Engineer: The target is a peptidyl-tRNA hydrolase from Bacteroidota: MANNEPKQVLVWRADLRNSNGQKVRTGKIAAQLAHASLGAILNYNLCDYTKLPTPVRQWLEGRFTKICVSVDSEHELLEIYNKAIQTGINVKLIKDAGLTEFNGVPTLTCLCLGPDYPSVIDPITSHLRLL

The starting binder is a nanobody, numbered sequentially along the chain: QVQLVESGGGLVQPGGSLRLSCAASRSDISSYTMGWYRQAPGKERESVASHSSYGSTYYADSVKGRFTISRDNAKNTVYLQMNSLKPEDTAVYYCTTRDPNAPERSWGQGTQVTVSS

Computed backbone of the complex, before any changes:
């Protein structure tokens, strides 16, 4: 059943603007989200595959299902991050150095939750808009 | 299936310190995120501190700077050092975790902390 399949949920800060007041370029968004997805996996010790949690192994052996959603502030992003830590969901928060898009200011841009079961992730993210 | 047993609660004066312990058995907690929750009379249970297996921590704003969560994987034990205690910290403190292979949480029986002059 596809609804029980482990997934990652990626959370982007849709409020971010570049130095010209415009939306962050699509390629930058894609690169940041790719960084978060990989970074979340790198929280695990991949040298010992047999000790990975079941939903993580299932995700790695499957279709790499990802859902992308958004928040509208750094505060909202940090609320999601803190809730993941509180509830034991693997999470990777991304801080961009800011050199190309954010006037050299280090900027929290996104995070990745999981991989984990939908029943565990959905309480944290189901109210968020799709990206 | 992990079993959690808290200890170290008690009565302490405002400004005092306590160290809570949570001994885990039946499972190795080295890959678990461990947490402390508390529940004061008439209140909902709230998260106080959490420690992920990869070193990230969470603290509630009300305890940040005063409480420290730590773990000793060799002893299969997690701790909550509580300093500068206030009457509003009075609650039953519960150790909790989720086996990362399953969606369900496990809880300890709780230990009472009372901060009163």
């Amino acid at each position: 059943m596809a609804n029980n399949e482990p997934k990652q949920v990626l959370v982007w800060r849709a409020d971010l603007r570049n130095s010209n007041g415009q939306k962050v370029r699509t390629g930058k968004i894609a690169a940041q989200l790719a960084h978060a997805s990989l970074g979340a996996i790198l929280n695990y010790n991949l040298c010992d595959y047999t000790k990975l949690p079941t939903p993580v192994r299932q995700w790695l052996e499957g279709r790499f299902t990802k859902i992308c959603v958004s928040v509208d502030s750094e505060h909202e992003l940090l609320e999601i991050y803190n809730k993941a830590i509180q509830t034991g969901i693997n999470v990777k928060l991304i801080k961009d150095a800011g050199l190309t898009e954010f006037n050299g200011v280090p900027t929290l841009t996104c995070l990745c939750l999981g991989p984990d079961y939908p029943s565990v992730i959905d309480p944290i993210t189901s109210h968020l808009r799709l990206l | 299936q992990v079993q959690l047993v808290e200890s170290g609660g008690g009565l302490v004066q405002p400004g005092g310190s306590l160290r809570l312990s949570c001994a885990a058995s039946r499972s190795d907690i080295s890959s678990y995120t461990m947490g402390w929750y508390r529940q004061a009379p008439g209140k909902e249970r709230e998260s106080v501190a959490s420690h992920s297996s990869y070193g990230s921590t969470y603290y509630a704003d009300s305890v940040k700077g005063r409480f420290t969560i730590s773990r000793d994987n060799a002893k299969n034990t997690v701790y909550l050092q509580m300093n500068s205690l206030k009457p509003e910290d009075t609650a039953v403190y519960y150790c909790t975790t989720r086996d990362p292979n399953a969606p369900e949480r496990s809880w300890g029986q709780g230990t009472q902390v009372t901060v009163s002059s």

Where does it sit?

Analyst: Across the target's helical residues N82, I85, Q86 and T87 and the adjoining loop at G88 and N90. Its CDR2 also reaches target N43, while CDR3 meets target P53, T54, D116, Y117 and V120. Every structure and outcome here is computed, not measured.

Engineer: Binder Y54, in CDR2, packs against target N43 and N90 and hydrogen-bonds to the V91 backbone. Y54R: keep or toss, binding-wise?

Analyst: Either; predicted binding is about the same, so the starting design stays the incumbent. Arginine only grazes N43 and N90, while binder S50 trades packing on target I85 for a hydrogen bond to the Q86 backbone. The tyrosine's contacts seem replaceable.

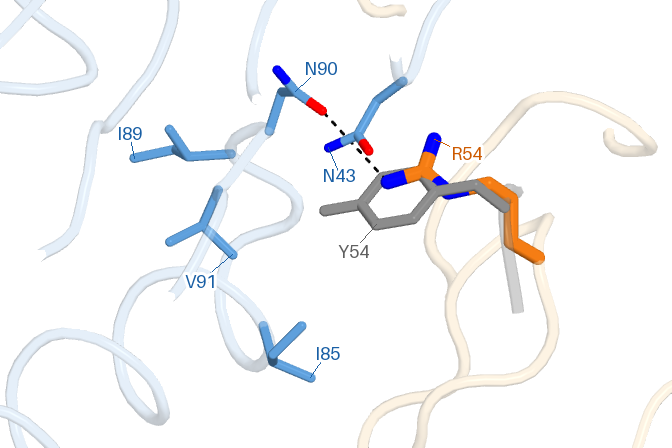
Y54R beside target N43, N90 and V91, with the old side chain gray, the new one orange and target residues blue. Dashes in these pictures mark polar contacts in a single prediction; the text follows the consensus of the predictions, so the two can differ.

Engineer: Binder S56, in CDR2, brushes target Y81 and I85. N101, in CDR3, packs on target T54 and hydrogen-bonds to its side chain and backbone, with a further backbone bond to Y117. If we introduced S56Y and N101D, should we expect improvement?

Analyst: No, expect a decline. Yet the tyrosine packs on Y81 and I85, and aspartate retains the asparagine's contacts. The contacts don't explain the loss, and neither substitution can be blamed individually.

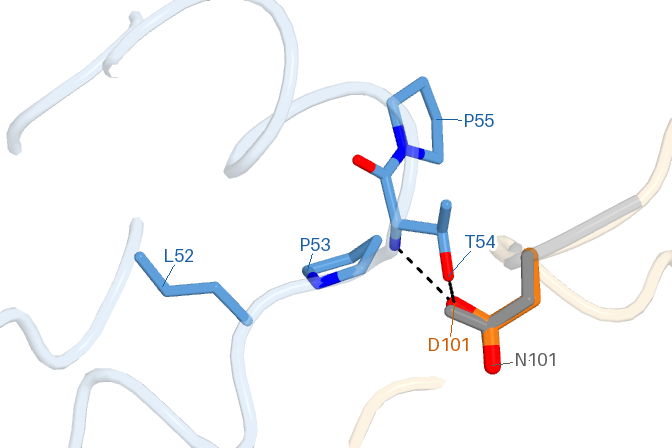
N101D beside target P53, T54 and P55.

Engineer: Back to binder Y54, against target N43, N90 and V91. Can Y54H be regarded as beneficial?

Analyst: No, it is predicted to be inconsequential. The smaller ring just brushes N43, again suggesting that the tyrosine's contacts contribute little.

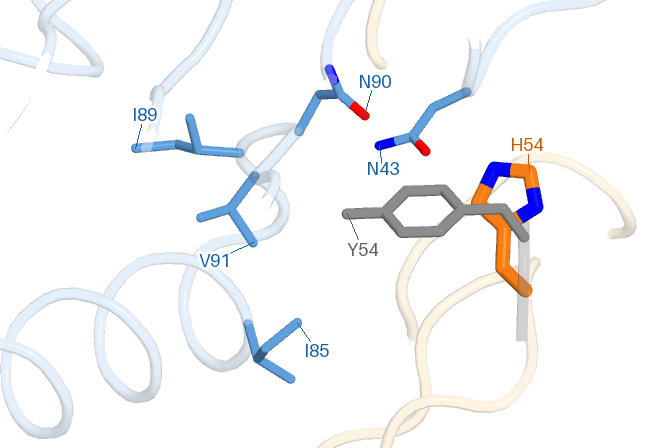
Y54H beside target N43, N90 and V91.

Engineer: Suppose that tyrosine changes along with binder N101, the partner of target T54 and Y117. After Y54I and N101Y, does the nanobody bind more or less avidly?

Analyst: Far less avidly, the prediction says, and no reliable binding arrangement emerges. Position 54 has been tolerant, which casts suspicion on 101, though this pair cannot settle it.

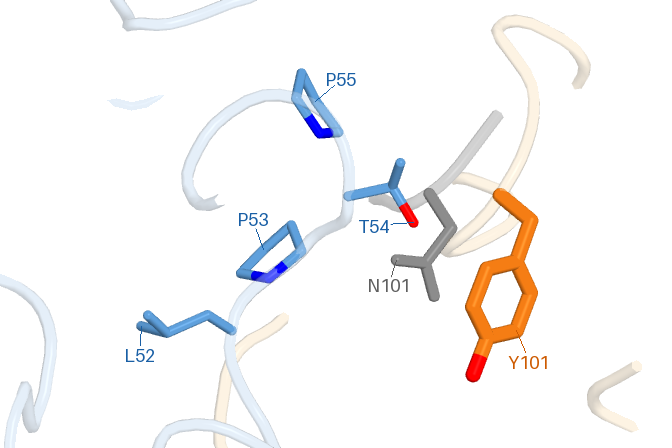
N101Y beside target P53, T54 and P55.

Engineer: Then take N101Y alone, replacing the asparagine bonded to target T54 and Y117. Does it improve complementarity?

Analyst: No, predicted binding worsens sharply. The tyrosine loses those contacts and bonds to the target's K51 backbone instead, and binder P103 comes off target Y117. New hydrogen bonds from binder S31, S50 and P100 don't compensate. The ring probably cannot fit where the short amide does, so the loop shifts.

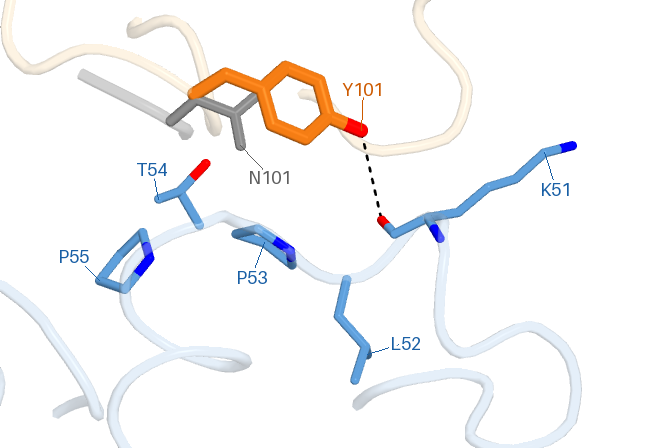
N101Y beside target K51, P53 and T54.

Engineer: Binder A102, in CDR3, only grazes target Y117. I'm deciding whether to order the A102Y variant. Does it bind better or worse than the incumbent?

Analyst: Better; predicted binding improves, and it becomes the incumbent. The tyrosine also only grazes Y117, so the contacts don't explain the gain. It might help steady the loop.

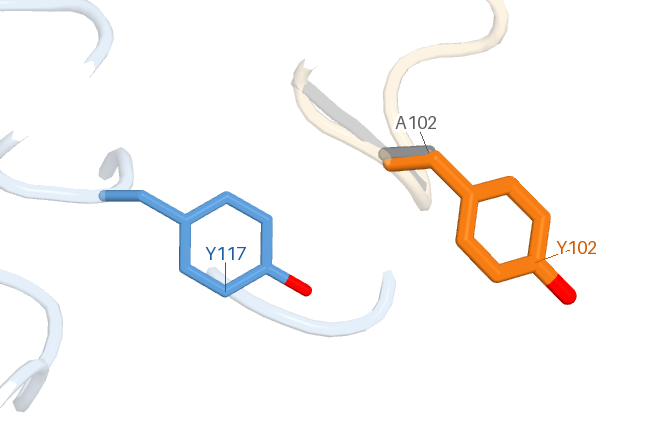
A102Y beside target Y117.

Engineer: Binder P100, in CDR3, rests against target P53. P100I: keep or toss?

Analyst: Toss; predicted binding is much worse. Isoleucine still packs on P53, and binder D28 and S31 pick up target K51, but binder N101 loses its backbone bond to target Y117 and P103 its packing there. Proline restricts backbone rotation, so it likely holds these neighbors in position.

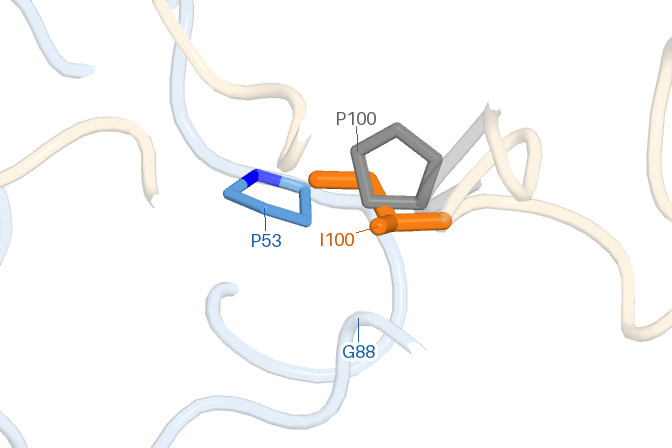
P100I beside target P53 and G88.

Engineer: Binder Y58, in CDR2, lies on target N82, I85 and Q86, while N101 holds target T54 and Y117. With Y58P and N101L, should we expect improvement?

Analyst: No, expect a steep decline, with no dependable docked structure. Proline removes a broad packing surface and may distort the strand, while leucine's side chain cannot hydrogen-bond. Either could be responsible.

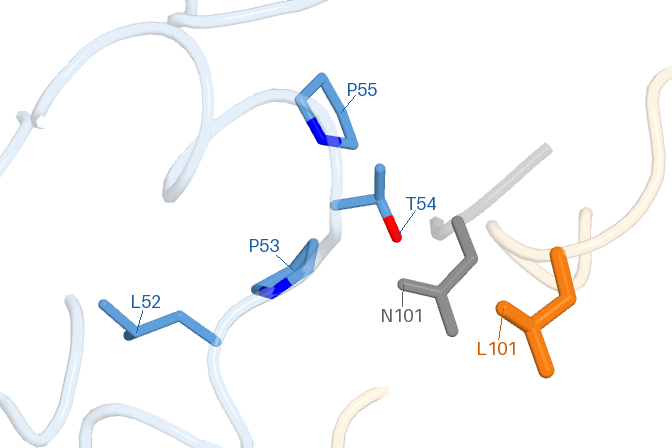
N101L, with the variant laid onto the earlier design's pose, beside target P53, T54 and P55.

Engineer: Binder P100 and N101 together cover target P53, T54 and Y117. Can P100L with N101Q be regarded as beneficial?

Analyst: No, the pair is predicted to be strongly detrimental. Leucine packs on P53 and makes a backbone bond with T54, but glutamine keeps only the backbone bond to Y117. Elsewhere, binder D28 and S56 gain contacts and Y58 leaves target N82. A longer amide may overshoot T54, although losing the proline could also account for the drop.

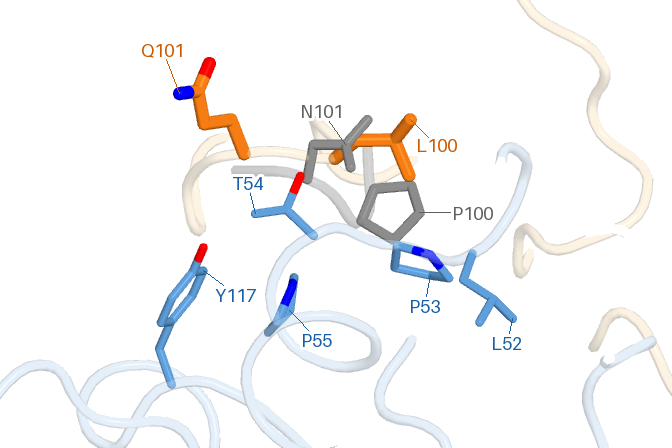
P100L and N101Q beside target P53, T54 and Y117.

Engineer: Binder R98, in CDR3, forms a salt bridge with target D116 and packs on V120, and P100 sits on target P53. After R98Y and P100A, is binding more or less avid?

Analyst: Much less avid, it seems; the prediction finds no convincing complex. Tyrosine cannot supply the positive charge, and alanine loosens the backbone. Both are plausible causes, and the variant doesn't separate them.

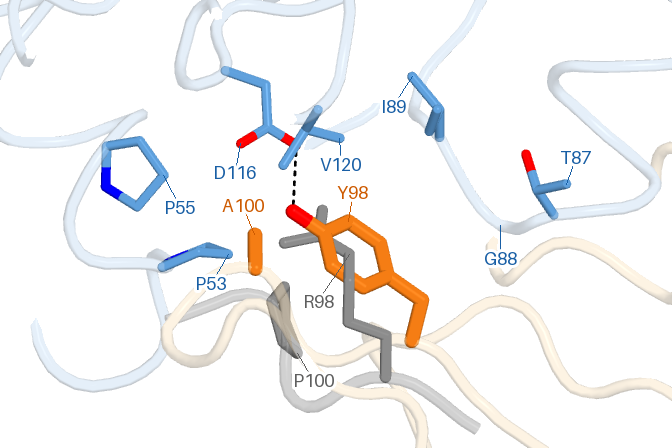
R98Y and P100A beside target P53, D116 and V120.

Engineer: In the incumbent, binder Y54 packs only on target N43. Does Y54S improve complementarity?

Analyst: No, predicted binding is essentially unchanged. Serine makes no lasting contact, binder S50 moves from target I85 to Q86, and binder Y58 leaves I85 too. Position 54 appears dispensable in this design.

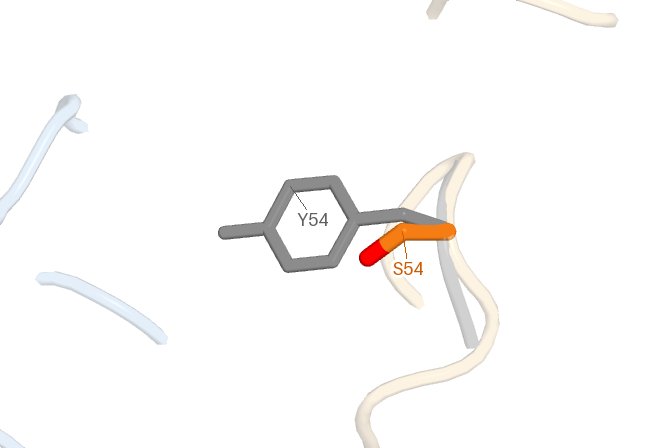
Y54S, with the old binder laid onto the new pose and no target residue close enough to be drawn.

Engineer: Binder R105, in CDR3, hydrogen-bonds to the target's T87 backbone. If I order R105S, does it bind better or worse than the incumbent?

Analyst: Neither, it's predicted to be about the same, and the arginine stays. Serine has no consistent contact, and binder N101 loses its packing on target T54 while keeping its hydrogen bonds. The arginine's bond may be worth little because water can replace it.

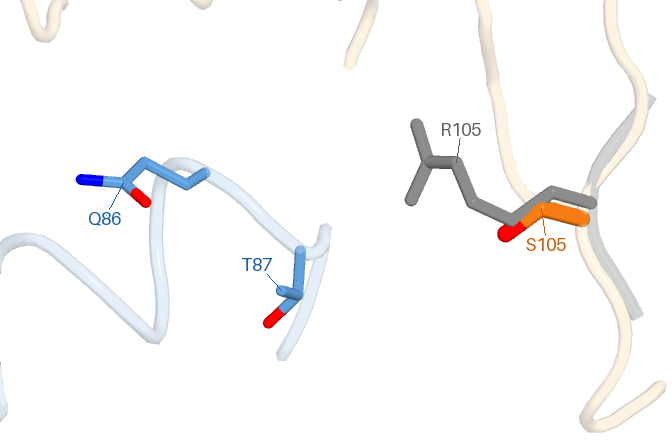
R105S beside target Q86 and T87.

Engineer: Binder Y54 packs on target N43, and S56 skims target Y81 and I85. Y54F with S56E: keep or toss?

Analyst: Keep; predicted binding improves, and both join A102Y in the incumbent. Phenylalanine still packs on N43, and glutamate still only skims Y81 and I85. The contacts offer no explanation, and the credit belongs to the pair.

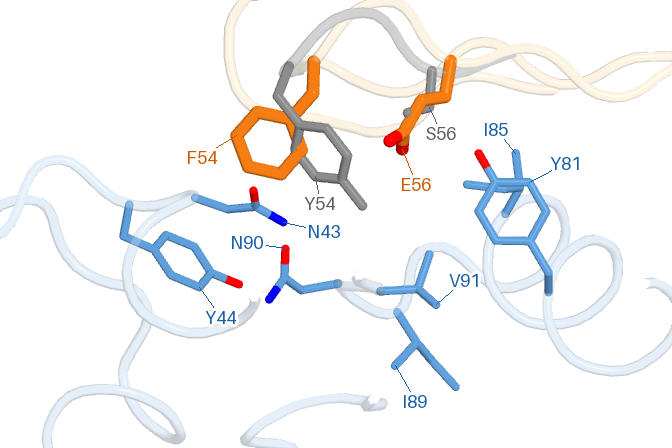
Y54F and S56E beside target N43, Y81 and I85.

Engineer: Binder N101 still bonds to target T54 and Y117. If we introduced N101Y into this incumbent, should we expect improvement?

Analyst: No, expect a large decline, with no trustworthy placement on the target. The gains elsewhere don't rescue it, which fits a spot that needs a compact polar side chain.

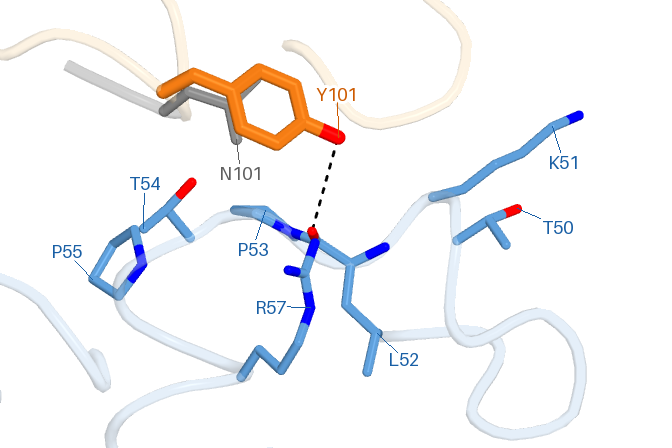
N101Y beside target K51, P53, T54 and R57.

Engineer: Binder R98 engages target D116 and V120, and N101 engages target T54 and Y117. Can R98N with N101T be regarded as beneficial?

Analyst: No, it is predicted to be severely detrimental, and the complex is too uncertain to read contacts from. Both replacements are polar, but asparagine lacks arginine's charge and reach, and threonine places its hydrogen-bonding group differently from an amide. Their shares of the loss are unknown.

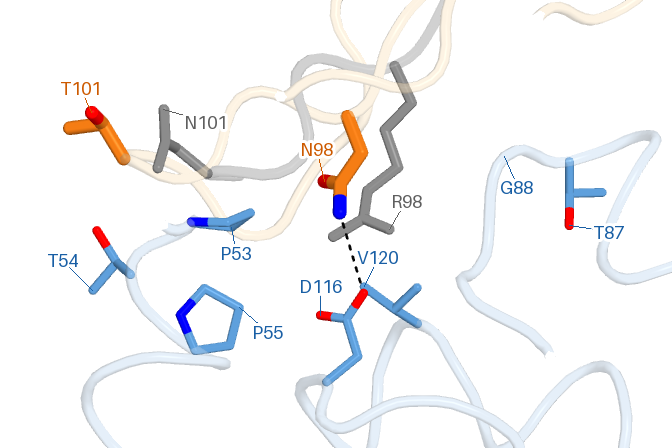
R98N and N101T beside target T54, D116 and V120.

Engineer: Binder F54 packs on target N43, and Y102 grazes target Y117. After reverting both, with F54Y and Y102A, is binding more or less avid?

Analyst: Less avid, according to the prediction. That is despite the restored tyrosine regaining target N90 and the V91 backbone bond, while alanine still grazes Y117. The drop agrees with the earlier benefit of A102Y, though position 54 may contribute. It also shows that S56E by itself doesn't match the incumbent.

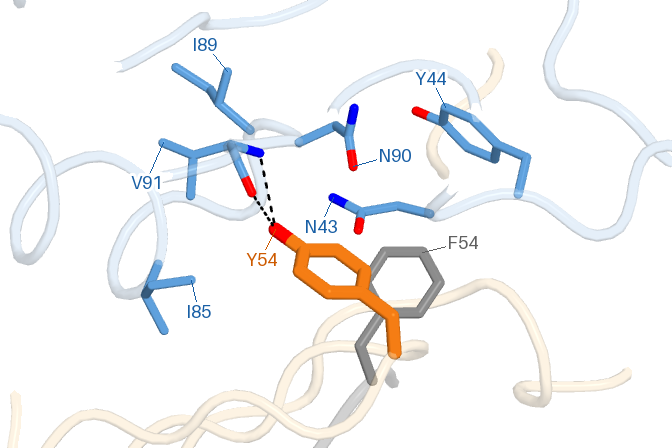
F54Y beside target N43, N90 and V91.

Engineer: Binder T33, in CDR1, packs on target G88. Does T33Y improve complementarity?

Analyst: Yes, predicted binding improves, making this the incumbent. The tyrosine spreads over target Q86, T87 and G88 and hydrogen-bonds to the Q86 backbone. Binder framework residue Y37 bonds to that backbone too, and F54 gains target Y44 and N90. Glycine leaves the helix end exposed, and a flat ring probably covers it better than threonine can.

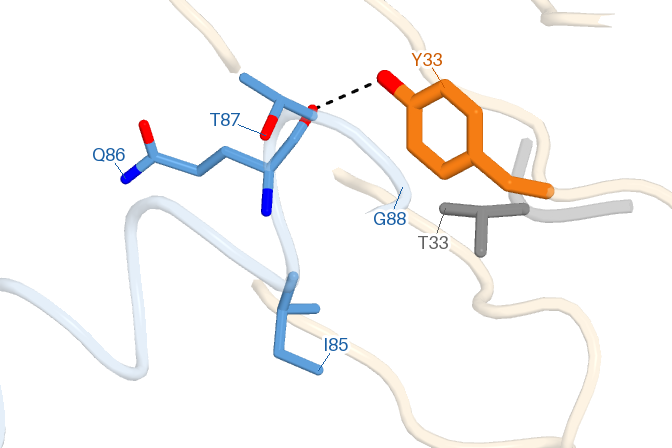
T33Y beside target Q86, T87 and G88.

Engineer: Binder P100 still rests on target P53. If I order P100F, does it bind better or worse than the incumbent?

Analyst: Far worse; predicted binding drops steeply, even though phenylalanine packs on both target P53 and G88. As with isoleucine, a larger hydrophobic side chain seems no substitute for proline's compact shape and constrained backbone.

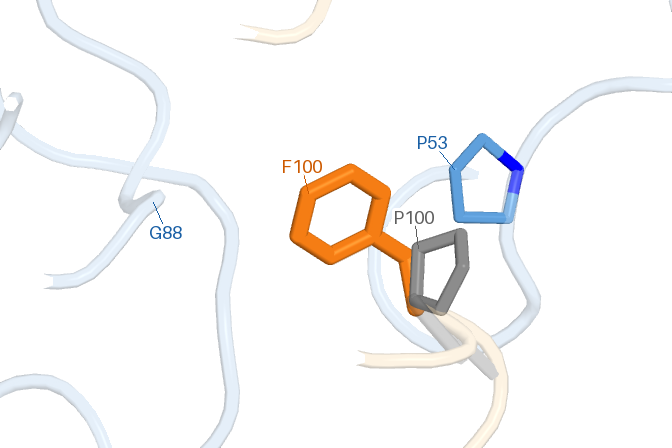
P100F beside target P53 and G88.

Engineer: Which design comes out best overall?

Analyst: The one carrying T33Y, Y54F, S56E and A102Y. It is predicted to bind far better than the start, with a confidently modelled interface: QVQLVESGGGLVQPGGSLRLSCAASRSDISSYYMGWYRQAPGKERESVASHSSFGETYYADSVKGRFTISRDNAKNTVYLQMNSLKPEDTAVYYCTTRDPNYPERSWGQGTQVTVSS

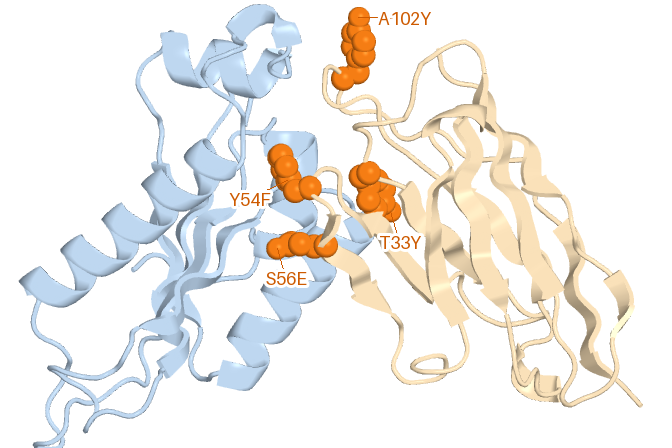
The whole final complex, with the target pale blue, the binder pale orange and side chains that differ from the start as orange spheres.

Engineer: So what does this target want from a binder?

Analyst: The predictions favor a precisely shaped CDR3, with proline at 100 against target P53, asparagine at 101 bonding to target T54 and Y117, and P103 resting on Y117. They also favor retaining binder R98 opposite target D116 and V120, though it changes only in pairs, so its individual worth is uncertain.

Along the target's stretch from N82 to G88, they favor aromatic cover and hydrogen bonds to Q86. Binder Y33 has the clearest support, while Y37 and Y58 contribute contacts but are never changed alone. Tyrosine at binder 102 is favored without an evident contact to explain it, and F54 and E56 are favored as a pair. Binder 54 otherwise accepts quite different side chains, and 105 tolerates serine.

Avoid bulky replacements at binder 100 and 101, and treat any change there as risky, since every variant touching either is predicted to bind worse. Added contacts are no assurance of improvement, particularly when they come at the cost of the loop's hold on target T54 and Y117.